# Fitting a minibinder to pullulanase

How can a helical protein grip a surface that mixes greasy valines and aromatic rings with acidic and hydrogen-bonding groups? Covering the first kind risks burying the second without partners. That is the problem posed by this site on a Bacillaceae pullulanase, shown as what may be one domain of the enzyme.

Target: MYKYGFTDYFEGSLRFTGYDVVQVGPWTNVYISFEVENVEILPEGLHEPSALAVYDANGELQEIIAHDEGVDCEYKFTDKEKDQINDYLLQINSKLEKE

Starting binder, 85 residues: STLAARLAAASGGRPTPAQAERTVKELRRLQELLERGGLSDKRRRIYRAQARDLLAQIRRQGLLDFVRRTDPEAFAFVQELRANQ

Co-folded model of the target and the binder:
């Protein structure tokens, strides 16, 4: 999926605001909430972006899916945004190890 | 040890009422994701696989009657999943 009318300079940074980890049988779904630091660069038609990270039964990350208003959307995360999300997932894992 | 492995180990045993409610909520969320359309084949396959595995969990944990009583729309989805294998 393509970025609607934005250049790399307007992709913004993700500021993570929370997460919810849900066990789905052998799967793990991590729902991630965030804000975009520069709101002028949100793609047209994107209103409430969030992410879903899907882990399979072997603990392998299968997909990072962009959601808008809680359902799939056509937005594709850039490599930079995926790196930020992956870094946040590592922080989540670290917090869970302390419990 | 991965995130998924740690969470799978933590979720063993009999569900609490809160866990049962979260299970039904996730079943409904998967239903909504699948019903919206516009999914790639890969994403549709992932969500359907999750829904089938969640149904297997619901059956193992004895939660079918709970779903039927608390969320008839979610129970309709259960019946659709069972019919379509």
């Amino acid at each position: 999926m393509y970025k609607y009318g934005f250049t790399d300079y307007f992709e913004g940074s993700l500021r993570f605001t929370g997460y919810d980890v849900v066990q789905v049988g052998p799967w793990t779904n991590v729902y991630i909430s965030f804000e975009v630091e520069n709101v002028e660069i949100l793609p047209e038609g994107l209103h409430e972006p969030s992410a879903l990270a899907v882990y399979d039964a072997n603990g392998e990350l299968q997909e990072i899916i962009a959601h808008d208003e809680g359902v799939d959307c056509e937005y594709k995360f850039t490599d930079k945004e995926k790196d930020q999300i992956n870094d946040y997932l590592l922080q989540i894992n670290s917090k869970l190890e302390k419990e | 040890s991965t995130l998924a492995a740690r969470l799978a180990a933590a979720s063993g045993g009999r569900p609490t009422p809160a866990q049962a409610e979260r299970t039904v909520k996730e079943l409904r969320r998967l239903q909504e994701l699948l019903e919206r359309g516009g999914l790639s084949d890969k994403r549709r396959r992932i969500y359907r696989a999750q829904a089938r595995d969640l149904l297997a969990q619901i059956r193992r944990q004895g939660l079918l009657d709970f779903v039927r009583r608390t969320d008839p729309e979610a129970f309709a989805f259960v019946q659709e999943l069972r019919a379509n294998q």

Nothing here is measured: structures and binding effects alike are computational predictions. Each design is built on, and compared with, the best so far, called the template. Residues belong to the binder unless marked as the target's.

## Helix 1 and its neighbours on helix 3

In the starting template, L3 rests on target Y55 and L96, R6 forms a salt bridge with target E97, and R36 lies against target V71. Can you tell whether L3N/R6Y/R36A improves predicted affinity?

Prediction: No, it drops sharply. None of the new residues keeps a steady contact, and the binder docks differently. Losing hydrophobic and ionic contacts together may be responsible.

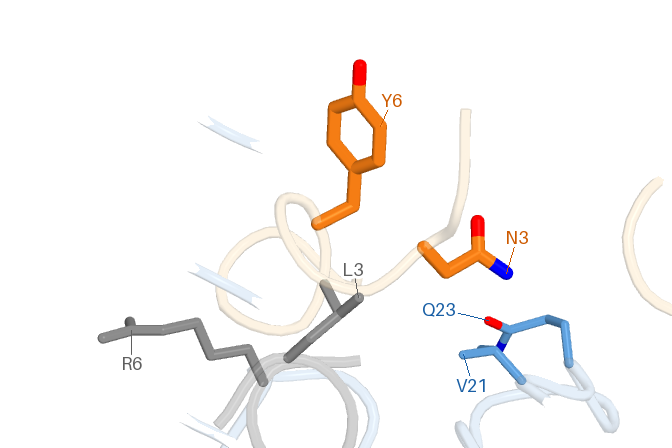
L3N and R6Y near target V21 and Q23, with the old binder laid onto the new pose; old side chains are gray, new ones orange and target residues blue. Dashes in these pictures mark polar contacts in a single prediction; the text counts only contacts that most of the models share.

K42, on helix 3, pairs with target E63. Would K42L be expected to bind better or worse than the template?

Prediction: Neither; about the same. Leucine only grazes target E63, so this salt bridge seems dispensable.

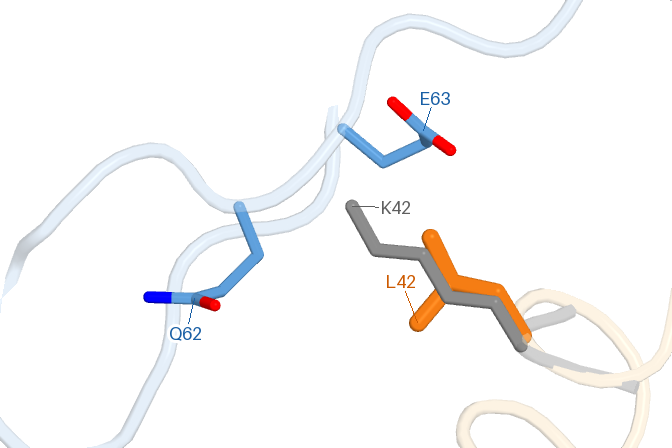
K42L beside target Q62 and E63.

Along with L3's contacts, helix 3 supplies Y47, hydrogen-bonded to target H67 and D72, and D53, hydrogen-bonded to target W27. Does L3T/Y47A/D53F show enhanced predicted affinity?

Prediction: No, greatly diminished. No reliable binding arrangement emerges. Removing the tyrosine's ring and hydroxyl is a plausible cause, though it is not tested alone.

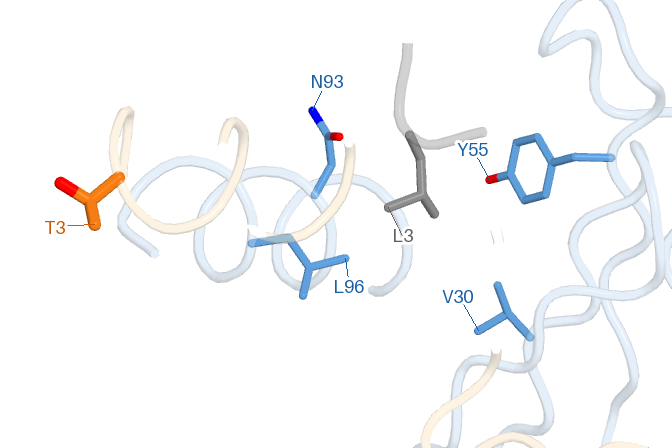
L3T near target Y55, N93 and L96, with the variant laid onto the earlier pose.

R36 touches target V71 from a loop, D53 lies against target P26 and W27, and R60 on helix 3 has no steady partner. Briefly: R36V/D53A/R60E and predicted binding?

Prediction: Improves it, and this becomes the template. V36 still meets target V71, A53 skims target G25, P26 and W27, and E60 remains free. R29 gains a salt bridge to target D20, while L3 and R6 lose packing contacts. Small nonpolar groups may suit these hydrophobic spots better than charges, but no single replacement can take the credit.

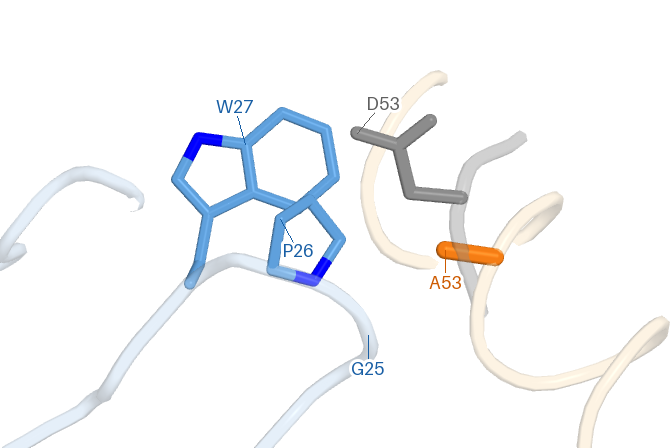
D53A beside target G25, P26 and W27.

L3 now has no steady hold on the target. Is L3M expected to lose affinity?

Prediction: No, affinity is preserved. Methionine reaches target Y55, I92 and N93 without a clear benefit, so the template keeps leucine. Extra contact here apparently counts for little.

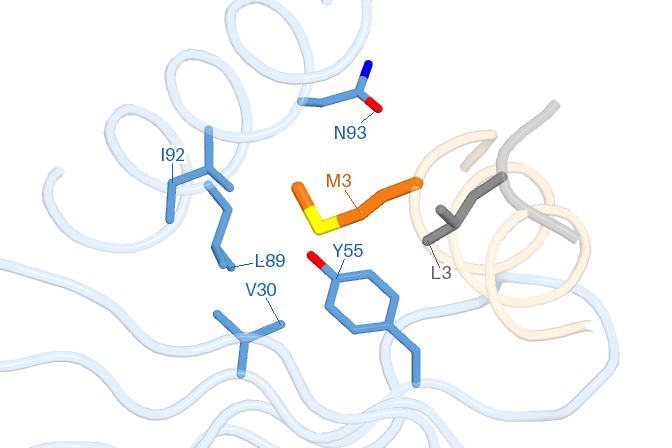
L3M near target Y55, I92 and N93, with the old binder laid onto the new pose.

## In and around helix 2

L30, on helix 2, makes no steady target contact. Would you say L30R improves predicted affinity?

Prediction: No, it falls steeply. Arginine brushes target V24, N29 and Y31, while E26 loses its contact with target V24 and its hydrogen bond to target N29. The long, charged side chain probably disturbs its neighbour's fit.

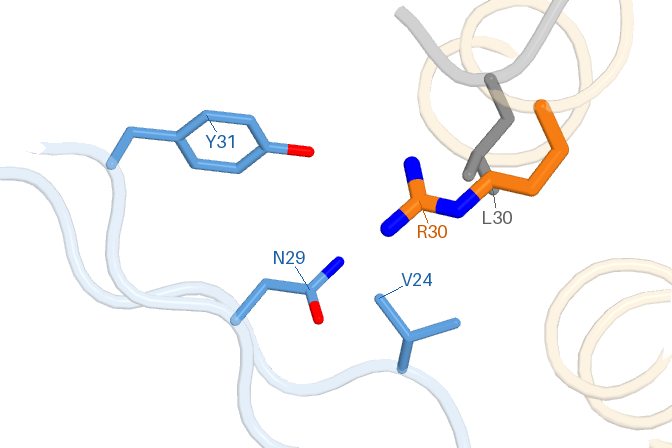
L30R near target V24, N29 and Y31.

P15 sits in a loop ahead of helix 2, clear of the target. Should P15L bind better or worse in the model?

Prediction: Worse than the template. Leucine makes no steady contact either, so the interface offers no explanation. Proline's rigidity may help shape the loop.

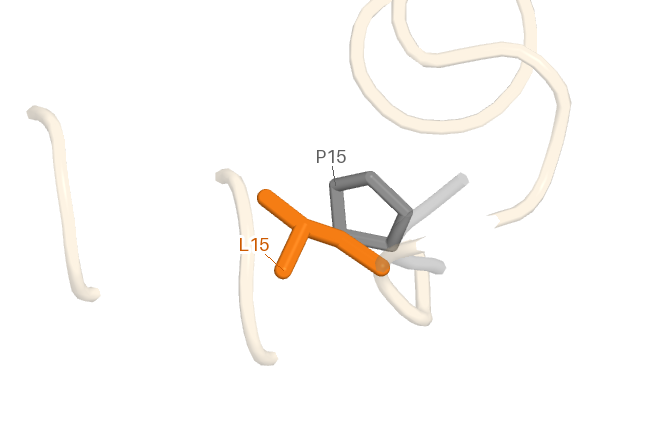
P15L, with no target residue close enough to draw.

L33 on helix 2 covers target H67 and V71. On helix 3, Q50 lies against target V24 and W27 and hydrogen-bonds to target N29, while L54 grazes target V24. Does L33P/Q50N/L54I enhance predicted affinity?

Prediction: No, it is much diminished. The binder shifts, P33 meets target D72 instead, and the R29 salt bridge disappears. N50 keeps the hydrogen bond but leaves target V24, which I54 touches. Proline may distort helix 2, though the shorter amide could also contribute.

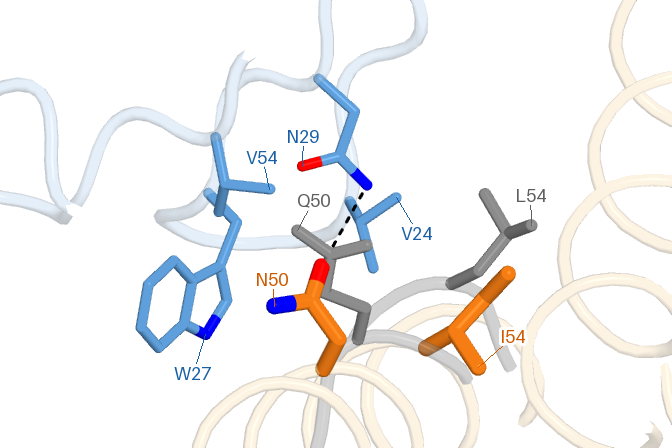
Q50N and L54I near target V24, W27 and N29.

V36 touches target V71, K42 pairs with target E63, and Q50 bonds to target N29. In short: V36A/K42V/Q50T and modelled binding?

Prediction: Impairs it severely. The binder docks another way, with A36 and V42 out of contact and T50 bonding to target W27 instead. Since K42L is tolerated, the shortened side chains at 36 and 50 are likelier causes than the lost charge.

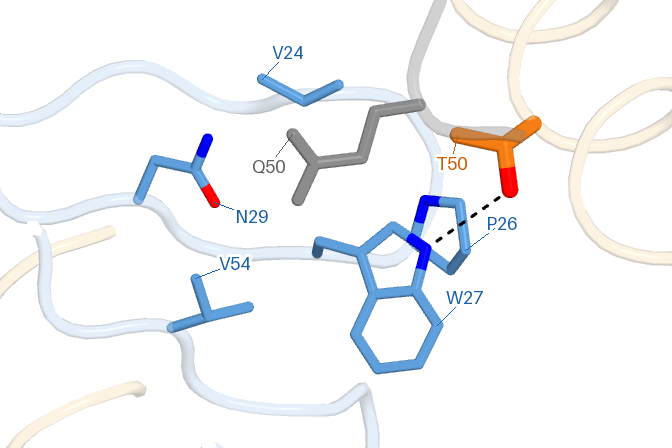
Q50T near target V24, W27 and N29.

E26, on helix 2, lies across target V22, V24 and Y31 and hydrogen-bonds to target N29 and Y31. Does E26Y lose predicted affinity?

Prediction: Yes, a great deal. Tyrosine still touches target V22 and Y31, but both hydrogen bonds go, the binder shifts, and R29 loses its salt bridge to target D20. A bulky ring apparently cannot replace a compact carboxylate that accepts bonds from two donors.

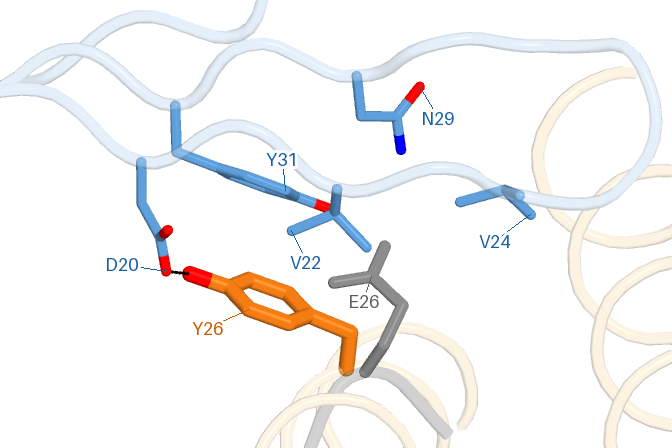
E26Y among target D20, V22, V24, N29 and Y31.

## The side facing target D72

R43, on helix 3, rests on target I65 and forms a salt bridge with target D72. Can you judge whether R43Q improves predicted affinity?

Prediction: No, it drops heavily. Glutamine keeps the contact with target I65 but cannot form the ion pair. Positive charge seems to matter much more here than at 42.

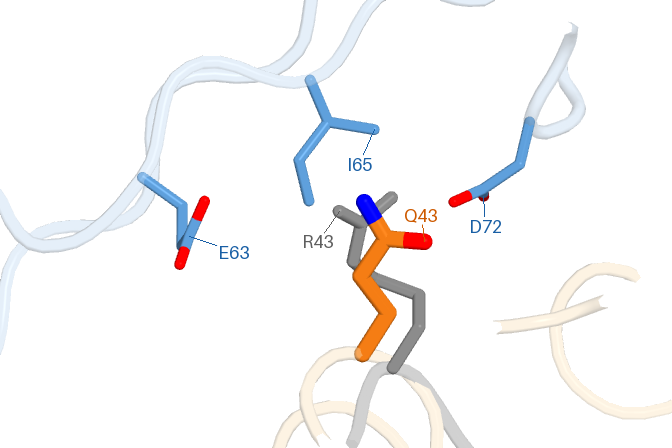
R43Q near target E63, I65 and D72.

L39, in the loop before helix 3, also leans on target D72. Would L39Y be predicted to bind better or worse?

Prediction: Far worse than the template. Tyrosine keeps that contact, but the binder shifts and R22 loses a hydrogen bond to the backbone of target V21. The ring may fit the loop poorly, and new helix 1 contacts do not compensate.

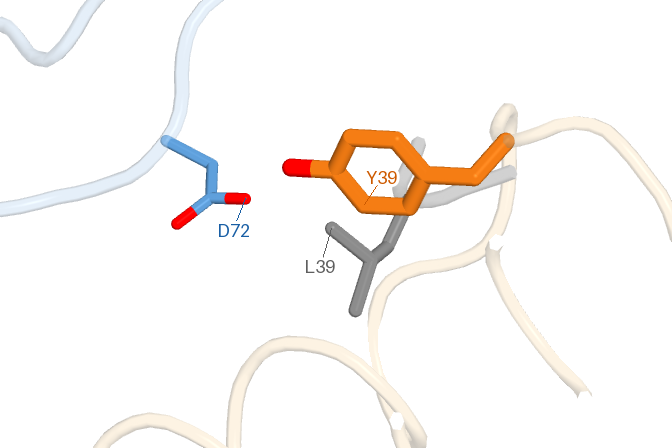
L39Y beside target D72.

## Across the target's strands and loops

E26 bonds to target N29 and Y31, L33 covers target H67 and V71, and L54 skims target V24. Does E26R/L33E/L54N show enhanced affinity in the model?

Prediction: No, strongly diminished. In a different docking, R26 pairs with target D20, E33 touches target V71 and N54 meets target V22. The new salt bridge seems a poor trade for glutamate's hydrogen bonds and two hydrophobic side chains.

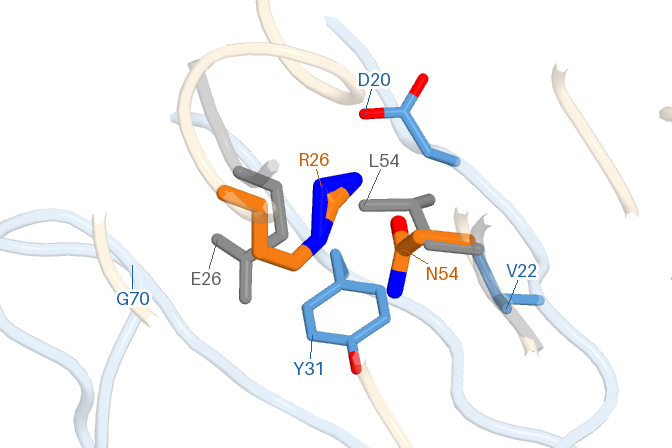
E26R and L54N near target D20, V22 and Y31, with the old binder laid onto the new pose.

K25 on helix 2 just reaches target D20, L39 leans on target D72, and L54 grazes target V24. Briefly: K25A/L39P/L54F and computed binding?

Prediction: Impairs it greatly. A25 loses contact, P39 touches target D72 and E74, and F54 presses on target V24, while E26 loses its bond to target N29. Crowding by phenylalanine or a loop reshaped by proline could be responsible.

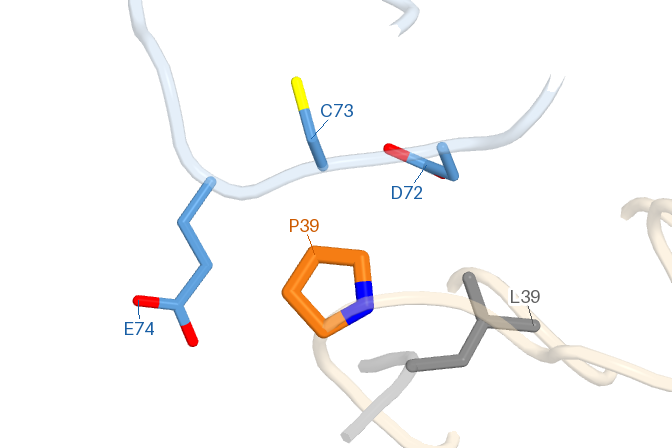
L39P beside target D72, C73 and E74.

E26 holds its two hydrogen bonds, whereas E32 on helix 2 only brushes target V71, and Q57 on helix 3 skims target Q23 and G25. Is E26S/E32T/Q57R expected to lose affinity?

Prediction: Yes, the loss is large. The model cannot place the binder with confidence. Serine is probably too short to do glutamate's job, although the other replacements may contribute.

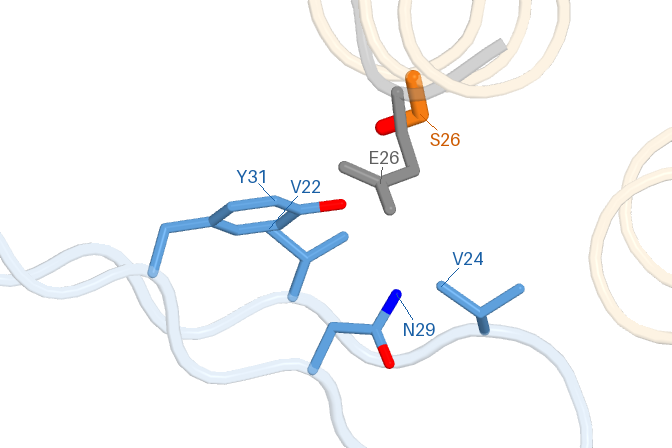
E26S near target V22, V24, N29 and Y31, with the variant laid onto the earlier pose.

Return to L39, against target D72. Could you say whether its isomer, in L39I, improves predicted affinity?

Prediction: No, affinity drops. Isoleucine keeps the contact and helix 1 even gains some, so contacts leave this unexplained. The loop may prefer leucine's shape to branching near the backbone.

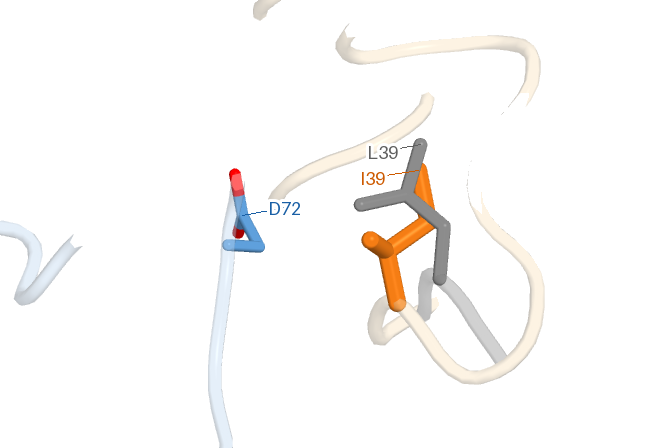
L39I beside target D72.

E26 and Q50 both bond to target N29, while R29 on helix 2 pairs with target D20 and rests on target Y31. Would E26Y/R29P/Q50K be expected to bind better or worse?

Prediction: Much worse than the template. No dependable placement is found. E26Y is already costly alone, and a proline within the helix and a lysine at 50 may add to the damage.

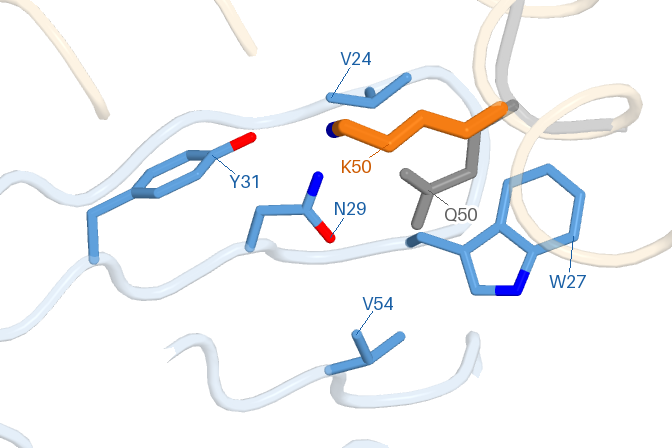
Q50K near target V24, W27 and N29, with the variant laid onto the earlier pose.

## Helix 3 and helix 1 revisited

I46, on helix 3, lies against target E63. Does I46F show enhanced predicted affinity?

Prediction: Yes, enhanced, and it becomes the template. Phenylalanine settles against target W27 and V54, a hydrophobic pair that probably suits an aromatic ring. The binder shifts, giving L3 contacts with target Y55 and N93, while K42 loses its salt bridge and Y47 leaves target I65.

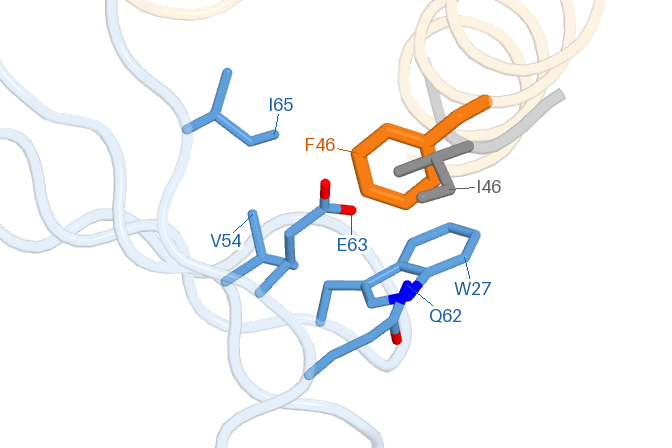
I46F among target W27, V54, Q62, E63 and I65.

R6, on helix 1, now hydrogen-bonds to the backbone of target L96 and touches target E97. Does R6W lose predicted affinity?

Prediction: No, it holds about steady, and the template stays. Tryptophan rests on target L96 without the hydrogen bond, and L7 leaves target T28. This position seems tolerant of different chemistry.

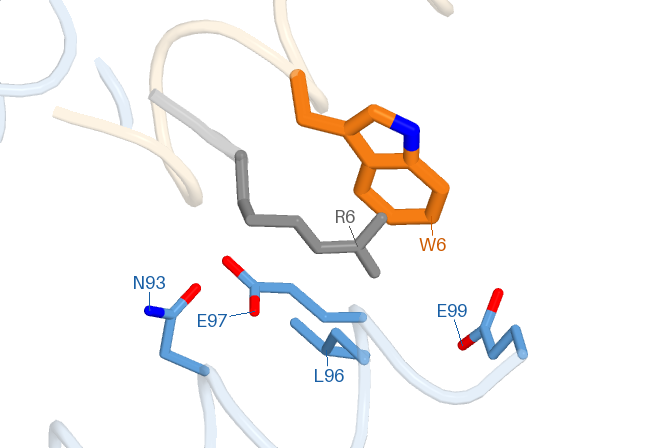
R6W near target N93, L96, E97 and E99.

## What this target wants

The best design carries R36V/I46F/D53A/R60E and is predicted to bind better than the start, with a confidently modelled interface.

Final binder: STLAARLAAASGGRPTPAQAERTVKELRRLQELLEVGGLSDKRRRFYRAQARALLAQIREQGLLDFVRRTDPEAFAFVQELRANQ

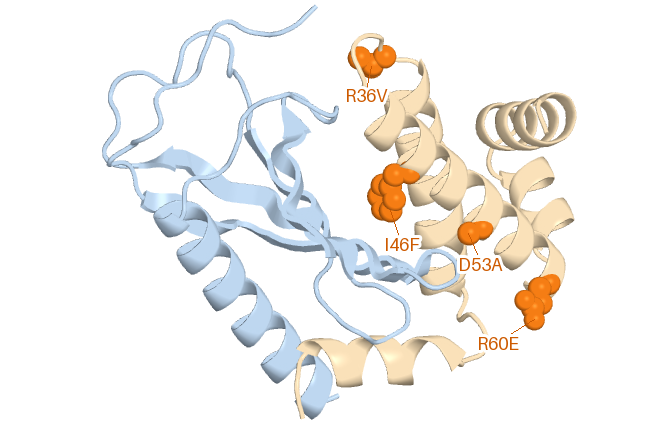
The final complex, with the target pale blue, the binder pale orange and side chains that differ from the start as orange spheres.

The predictions favor an interface carried by helices 2 and 3. Single replacements support glutamate at 26 for hydrogen bonds to target N29 and Y31, arginine at 43 for a salt bridge to target D72, phenylalanine at 46 against target W27 and V54, and leucine at 39.

Less certainly, because they change only in groups, the predictions favor R29 opposite target D20, L33 and V36 over target V71, Y47 bonding to target H67 and D72, Q50 reaching target N29, A53 beside target W27 and L54 on target V24.

Positions 3, 6 and 42 each tolerate a replacement without a predicted gain. The models argue against arginine at 30, removing P15, and probably prolines within helix 2. Above all, they disfavor giving up the polar pairings at 26 and 43, and suggest that added contacts help only where the chemistry and fit suit the surface.